Mutating a minibinder against venom protein family 3 protein 2

The target was venom protein family 3 protein 2 from Lethocerus distinctifemur.

Target sequence: MKYLVTILLLALAAQYSHQADCDAKGSHDSVWGTRHPTDKVIYEKRVKLDYKILRKQSVDVYFPPKGSFNDYVISRIEAYDQQSDGTGGCAFISNGGVGQTAVTFHLKTQRGEGLDFLIKIYAQK

Starting binder: DDERSRIYHELRKEFAQQQFGDQYAAVMAADDDDDDDDERIARLEARFLARIYQNPDFMRELERRLRA

Predicted complex (target, then binder):
Amino acid sequence: MKYLVTILLLALAAQYSHQADCDAKGSHDSVWGTRHPTDKVIYEKRVKLDYKILRKQSVDVYFPPKGSFNDYVISRIEAYDQQSDGTGGCAFISNGGVGQTAVTFHLKTQRGEGLDFLIKIYAQK
Amino acid sequence: DDERSRIYHELRKEFAQQQFGDQYAAVMAADDDDDDDDERIARLEARFLARIYQNPDFMRELERRLRA
């Protein structure tokens, strides 16, 4: 019985979230949560790592940023890969996210590439 | 601009393949752990770039593609 409820909750979460296949030939966009008419963008950041020819690179991005505070509940997170030719990186959430007031992103490049993401965070008060 | 950076990066990859062949391919096929601070790969990268930048064909082709 509890496993049926757990399975249903996981299925619903999957319907509201879309993680790009990082092997996709185009942009590697990621979306968590859903759009609502009352949501507002509370954070927008472009994150860019320059090219390296042999290395994989990563960077963590924290919301709220150091020295800032947020008490709005996050309803939706978007990470748009600006590199449309399949060379872009991947965006992961390593902590927090939708339903929380904070989120940590872990952004990874492919070996030998850079990354360029536009991050948007939505919330309701 | 982003276009010049892309051209530069693509040309470096082409010359890495041309000049180092199997060694370059082996590095690019290596396992996928997050090794951003791997000193071994960083030193190898520096060696590749040094040899690429010493190749007169590289600077000549770079200038041609940038069409400055």
């Amino acid at each position: 019985m509890k496993y049926l409820v757990t399975i249903l909750l996981l299925a619903l979460a999957a319907q509201y979230s879309h993680q790009a296949d990082c092997d996709a030939k185009g942009s590697h966009d990621s979306v968590w949560g859903t759009r609502h008419p009352t949501d507002k963008v509370i954070y927008e950041k472009r994150v860019k790592l320059d090219y390296k020819i042999l290395r994989k690179q990563s960077v963590d991005v924290y919301f709220p940023p150091k020295g800032s505070f947020n008490d709005y509940v996050i309803s939706r997170i978007e990470a748009y890969d600006q590199q449309s030719d399949g060379t872009g990186g991947c965006a992961f959430i390593s902590n927090g996210g939708v339903g929380q007031t904070a989120v940590t992103f872990h952004l990874k490049t492919q070996r030998g590439e850079g990354l360029d993401f536009l991050i948007k965070i939505y919330a309701q008060k | 601009d982003d276009e010049r950076s892309r051209i530069y990066h693509e040309l470096r990859k082409e010359f890495a393949q041309q000049q180092f062949g199997d060694q370059y391919a082996a590095v690019m096929a290596a396992d996928d752990d997050d090794d951003d601070d791997d000193e071994r790969i960083a030193r190898l990268e520096a060696r590749f770039l040094a040899r690429i930048y010493q190749n007169p064909d590289f600077m000549r082709e770079l200038e041609r593609r940038l069409r400055a």

All structures and binding effects here were computed rather than measured, so experiments might disagree.

Round 1. With K13R and D32G, predicted binding was on par with the template (the best design so far, here the starting binder). Arginine in helix 1 preserved lysine's salt bridge to target Glu113. Glycine at loop position 32 gave up a salt bridge and a backbone hydrogen bond to target Lys56, suggesting both were dispensable. The template stayed.

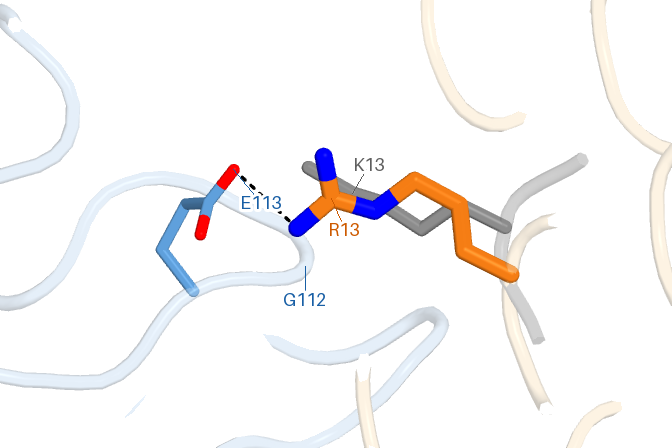
K13R near target Gly112 and Glu113, with the old side chain gray, the new one orange and target residues blue. Throughout, dashed lines are the polar contacts of just the one model drawn; only those that persist from model to model count as bonds in the text.

Round 2. H9K and D38E brought a steep decline in predicted affinity and were dropped. Binder His9 had rested against target Tyr51 and Ile53 and hydrogen-bonded to Glu113 and the Gly112 backbone, whereas binder Asp38 had no steady partner. That cast suspicion on losing the histidine, though the mutant could not be placed reliably.

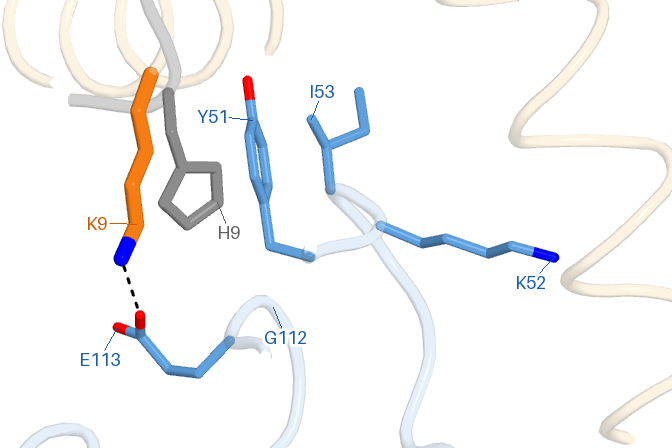
H9K with target Tyr51, Ile53, Gly112 and Glu113.

Round 3. The modelled interface for Y8R and D32G was better, and this became the template. Neither residue at position 8 in helix 1 held a steady target contact. Binder Gly32 lost the salt bridge to target Lys56 but this time kept the backbone hydrogen bond. The contacts did not explain the gain.

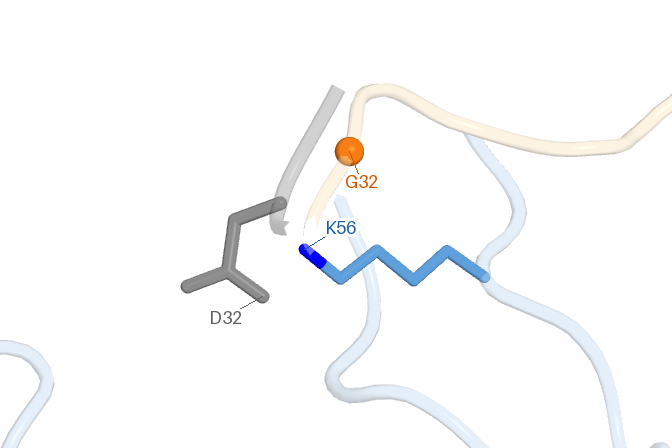
D32G beside target Lys56.

Round 4. D31A with F48L was predicted to bind far more loosely and was discarded. Binder Asp31 had only grazed target Lys56, while Phe48 in helix 3 had leaned on target Leu54. A smaller side chain may have covered that leucine poorly, but there was no trustworthy pose to check.

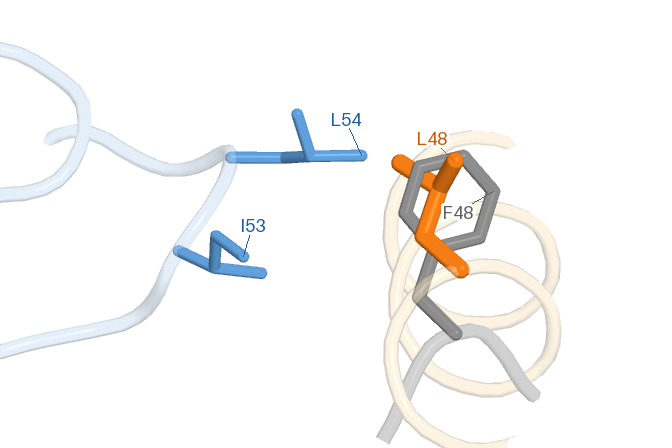
F48L near target Ile53 and Leu54.

Round 5. R12E and D38E improved predicted affinity, and both entered the template. In helix 1, Arg12 had lain against target Ile53; glutamate instead met target Tyr51 and hydrogen-bonded to it. In helix 3, Glu38 formed a salt bridge to target Arg111, plausibly because it reached one carbon farther than aspartate. Either mutation could have helped.

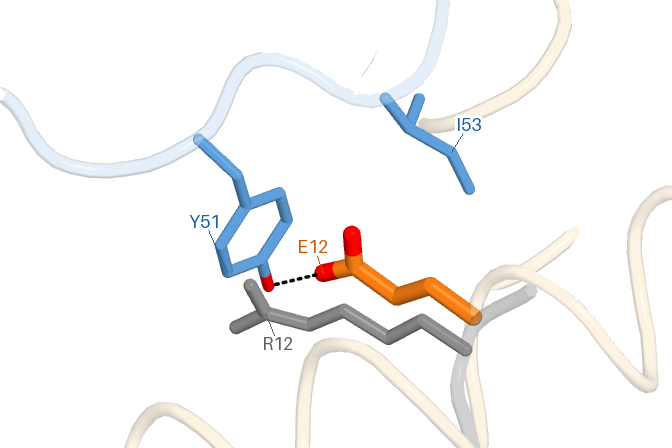
R12E with target Tyr51 and Ile53.

Round 6. R8Q and E38I gave a computed interface about equal to the template's, so neither was kept. Binder position 8 still only brushed target Tyr51. Isoleucine removed the salt bridge to target Arg111 at no evident cost, hinting that position 12 had mattered more in round 5.

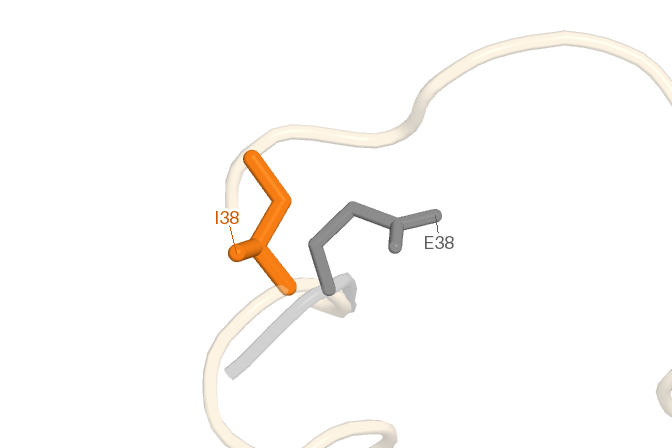
E38I, with the old binder overlaid on the new pose and no target residue near enough to draw.

Round 7. S5L plus E12S made modelled binding much looser and was rejected. Binder Ser5 had hydrogen-bonded to target Asp50, which a leucine side chain cannot do. Serine at 12, probably too short, lost glutamate's hydrogen bond and close fit with target Tyr51. Helix 1 thus shed two polar contacts at once.

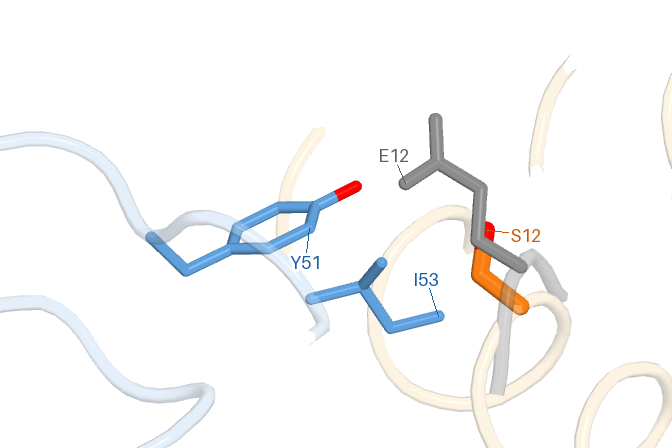
E12S with target Tyr51 and Ile53.

Round 8. A16L and F48W raised predicted affinity and were carried into the template. Binder Ala16 in helix 1 had scarcely reached target Ile53, whereas leucine settled against it. Tryptophan kept phenylalanine's contact with target Leu54 using a larger ring system. Fuller burial of these two hydrophobic loop residues was a likely reason, though neither mutation was tested alone.

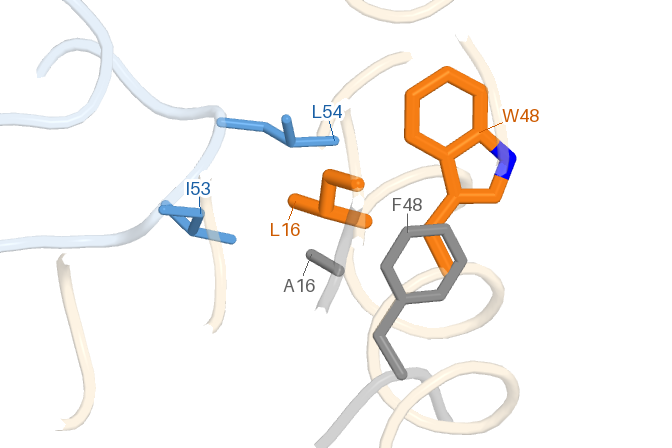
F48W and A16L with target Ile53 and Leu54.

Round 9. For K13R and D31E, the predicted interface roughly matched the template, which was retained. This time binder Arg13 lost the salt bridge to target Glu113, while either acid at loop position 31 only skimmed target Lys56. The bridge appeared to contribute little.

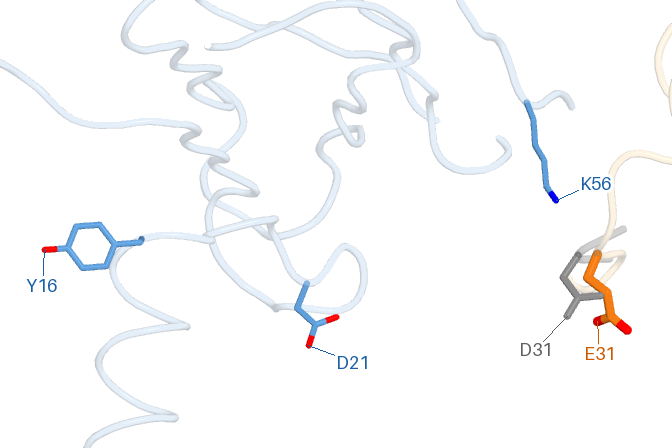
D31E near target Tyr16, Asp21 and Lys56.

Round 10. D2E with D37E was expected to bind about as tightly as the template and was not adopted. Binder Glu2 kept the salt bridge to target Lys48 and nestled against it, but also approached the like-charged target Asp116, perhaps cancelling any benefit. Neither acid at binder position 37 found a lasting partner.

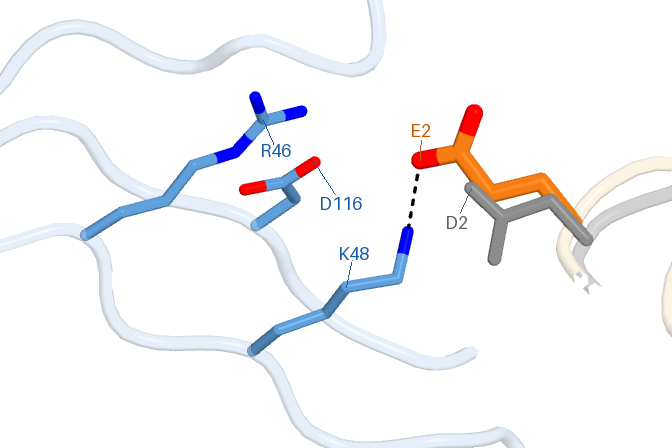
D2E with target Arg46, Lys48 and Asp116.

Round 11. L16V and D31V produced no real departure in predicted affinity, and the template stood. Binder Val16 fell short of target Ile53, and Val31 stayed peripheral. Meanwhile binder Lys13 and Leu44 gained contact with target Ile53 and Leu54 respectively, possibly compensating for the shorter side chain.

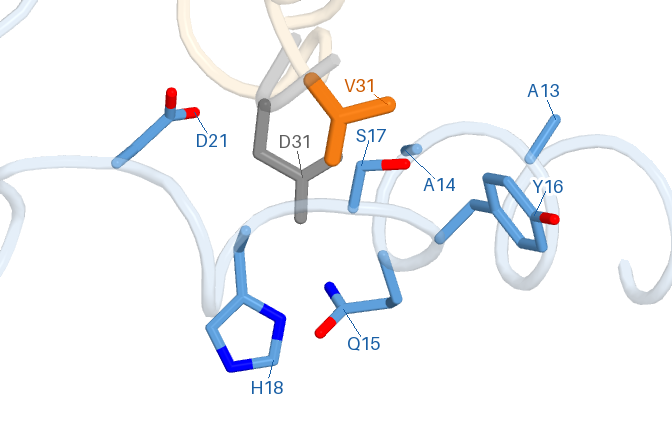
D31V near target Ala13 through His18 and Asp21, with the old binder overlaid on the new pose.

Round 12. The modelled interface for H9E and A42D was worse, so both were dropped. Binder Glu9 still touched target Tyr51 but lost the hydrogen bond to Gly112 and put negative charge beside target Glu113. Binder Asp42 turned alanine's nonpolar contact with target Arg55 into a salt bridge, which apparently did not offset that likely repulsion.

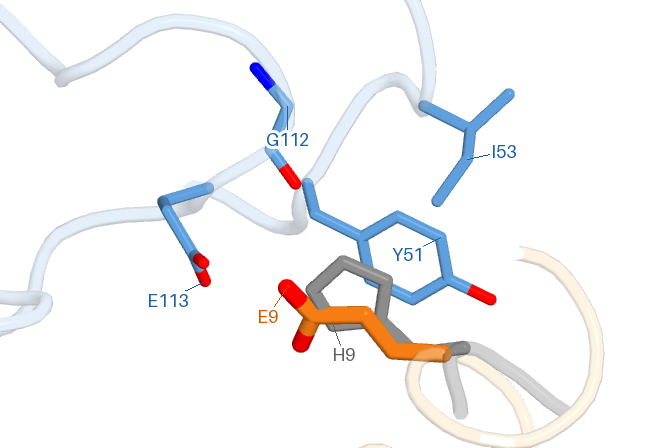
H9E with target Tyr51, Ile53, Gly112 and Glu113.

Round 13. S5N and H9F loosened predicted binding and were not kept. Binder Asn5 gained a hydrogen bond to target Asp50. Binder Phe9 lay against target Tyr51 and Ile53 but could not hydrogen-bond to the Gly112 backbone. A ring alone seemed insufficient here; histidine offers both a ring and polar nitrogens.

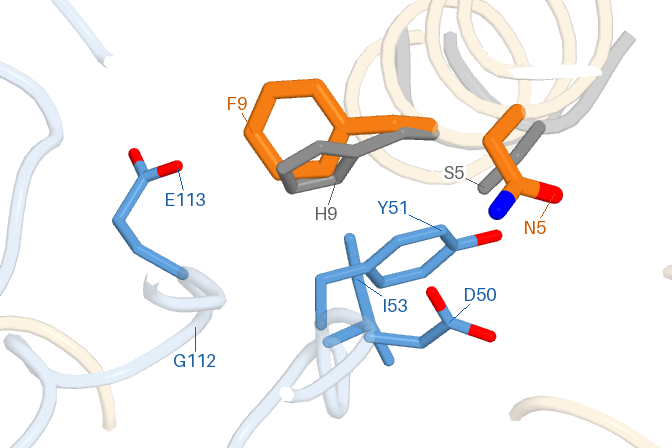
H9F and S5N with target Asp50, Tyr51, Ile53, Gly112 and Glu113.

Round 14. I41V with E45D lowered computed affinity and was set aside. Valine maintained isoleucine's contact with target Leu54. Binder Glu45, in helix 3, had hydrogen-bonded to the backbone of target Ile53 and Leu54 while lying along both and Arg55. Aspartate retained only a contact with Leu54, presumably lacking the reach for those bonds.

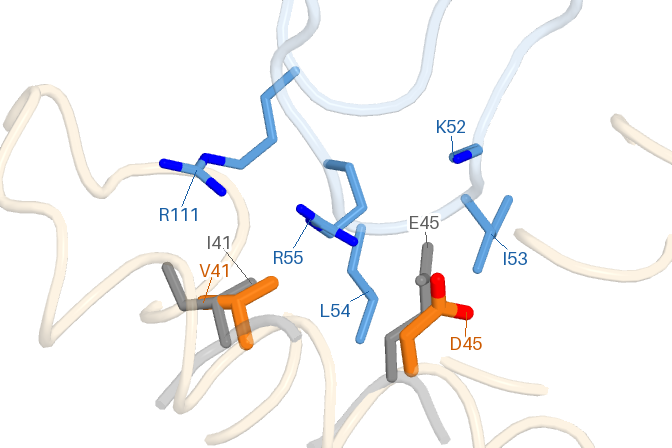
E45D and I41V with target Lys52 through Arg55 and Arg111.

Round 15. E12M and G32W gave a far worse predicted interface and were discarded. Methionine kept contact with target Ile53 but lost Tyr51, hydrogen bond included. Binder Trp32 pressed against target Arg111, while binder Val27 and Ala30 lost their backbone hydrogen bonds to that arginine. The missing polar group, a disturbed loop, or both could have been responsible.

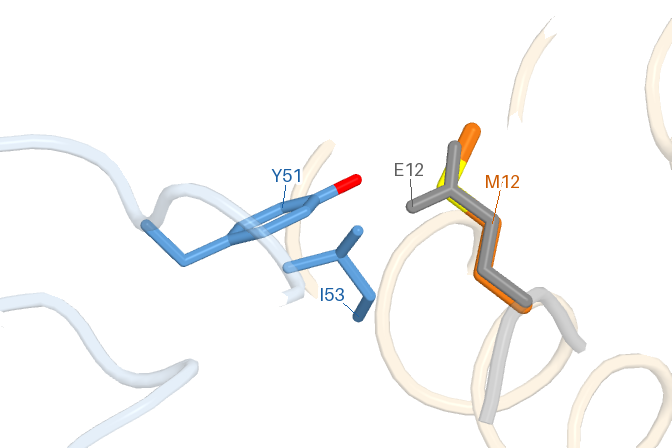
E12M with target Tyr51 and Ile53.

Round 16. A42L plus L44P was predicted to bind much more weakly and was rejected. Binder Leu42 lost alanine's contact with target Arg55, and Pro44 lost a marginal one with target Leu54. Proline lacks the backbone NH that a helix relies on, so distortion of helix 3 was plausible, although added bulk at 42 may also have hurt.

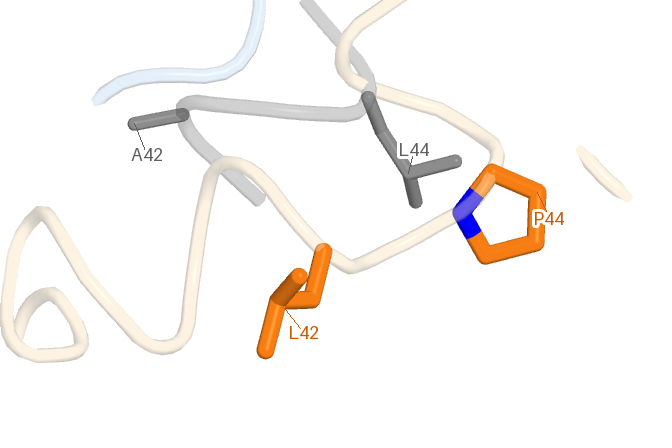
A42L and L44P, with the old binder overlaid on the new pose and no target residue within drawing range.

Round 17. E12R and E38N caused a large decline in predicted affinity, leaving the template unchanged. Arginine lost the hydrogen bond to target Tyr51 and only grazed it and Ile53. Asparagine lost salt bridges to target Arg55 and Arg111. Since round 6 had tolerated an uncharged residue at 38, position 12 was the likelier cause.

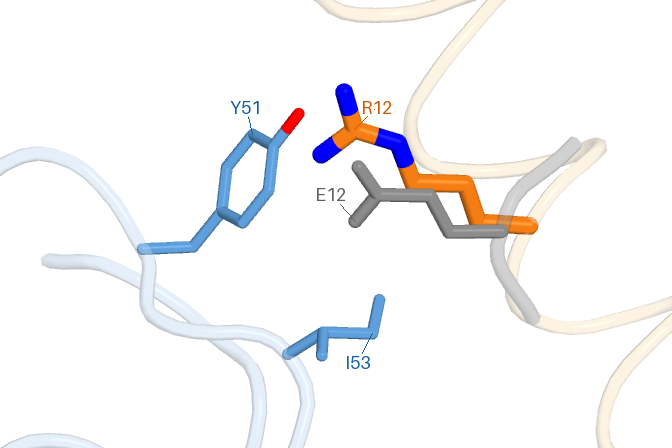
E12R with target Tyr51 and Ile53.

Round 18. With L44F and E45N, the modelled interface was far worse, and neither was kept. Binder Phe44 made no stable target contact. Binder Asn45 still touched target Leu54 but, like aspartate earlier, lost both hydrogen bonds to the target backbone, again suggesting that glutamate's length mattered.

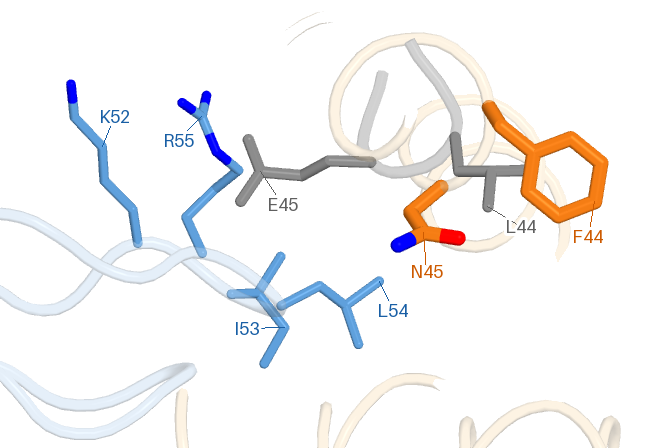
E45N and L44F with target Lys52 through Arg55.

The best design was the template from round 8, carrying Y8R, R12E, A16L, D32G, D38E and F48W. Its predicted binding was far better than the starting binder's, with a confidently modelled interface.

Final binder: DDERSRIRHELEKEFLQQQFGDQYAAVMAADGDDDDDEERIARLEARWLARIYQNPDFMRELERRLRA

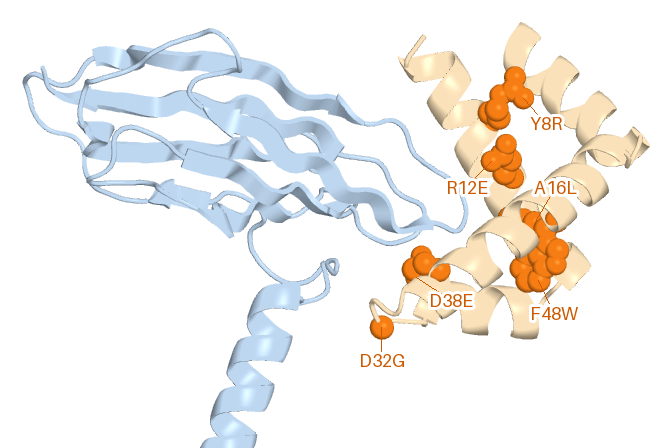
The whole final complex, with the target pale blue, the binder pale orange and side chains that differ from the start as orange spheres.

The predictions favored a binder that wraps target Ile53 and Leu54 in hydrophobic side chains: binder Leu16 and Leu49 on the former, and Tyr24, Val27, Met28, Ile41 and Trp48 on the latter. Around that patch they favored three polar binder residues: histidine at 9 for target Tyr51 and the Gly112 backbone, glutamate at 12 for target Tyr51, and glutamate at 45 for the target backbone at Ile53 and Leu54. Because mutations came in pairs, these assignments remain inferences.

Salt bridges from binder positions 13, 32 and 38 looked more negotiable. The predictions disfavored designs that replaced His9 or Glu12, shortened Glu45, shrank the aromatic at 48 to leucine, put tryptophan at loop position 32, or introduced proline into helix 3.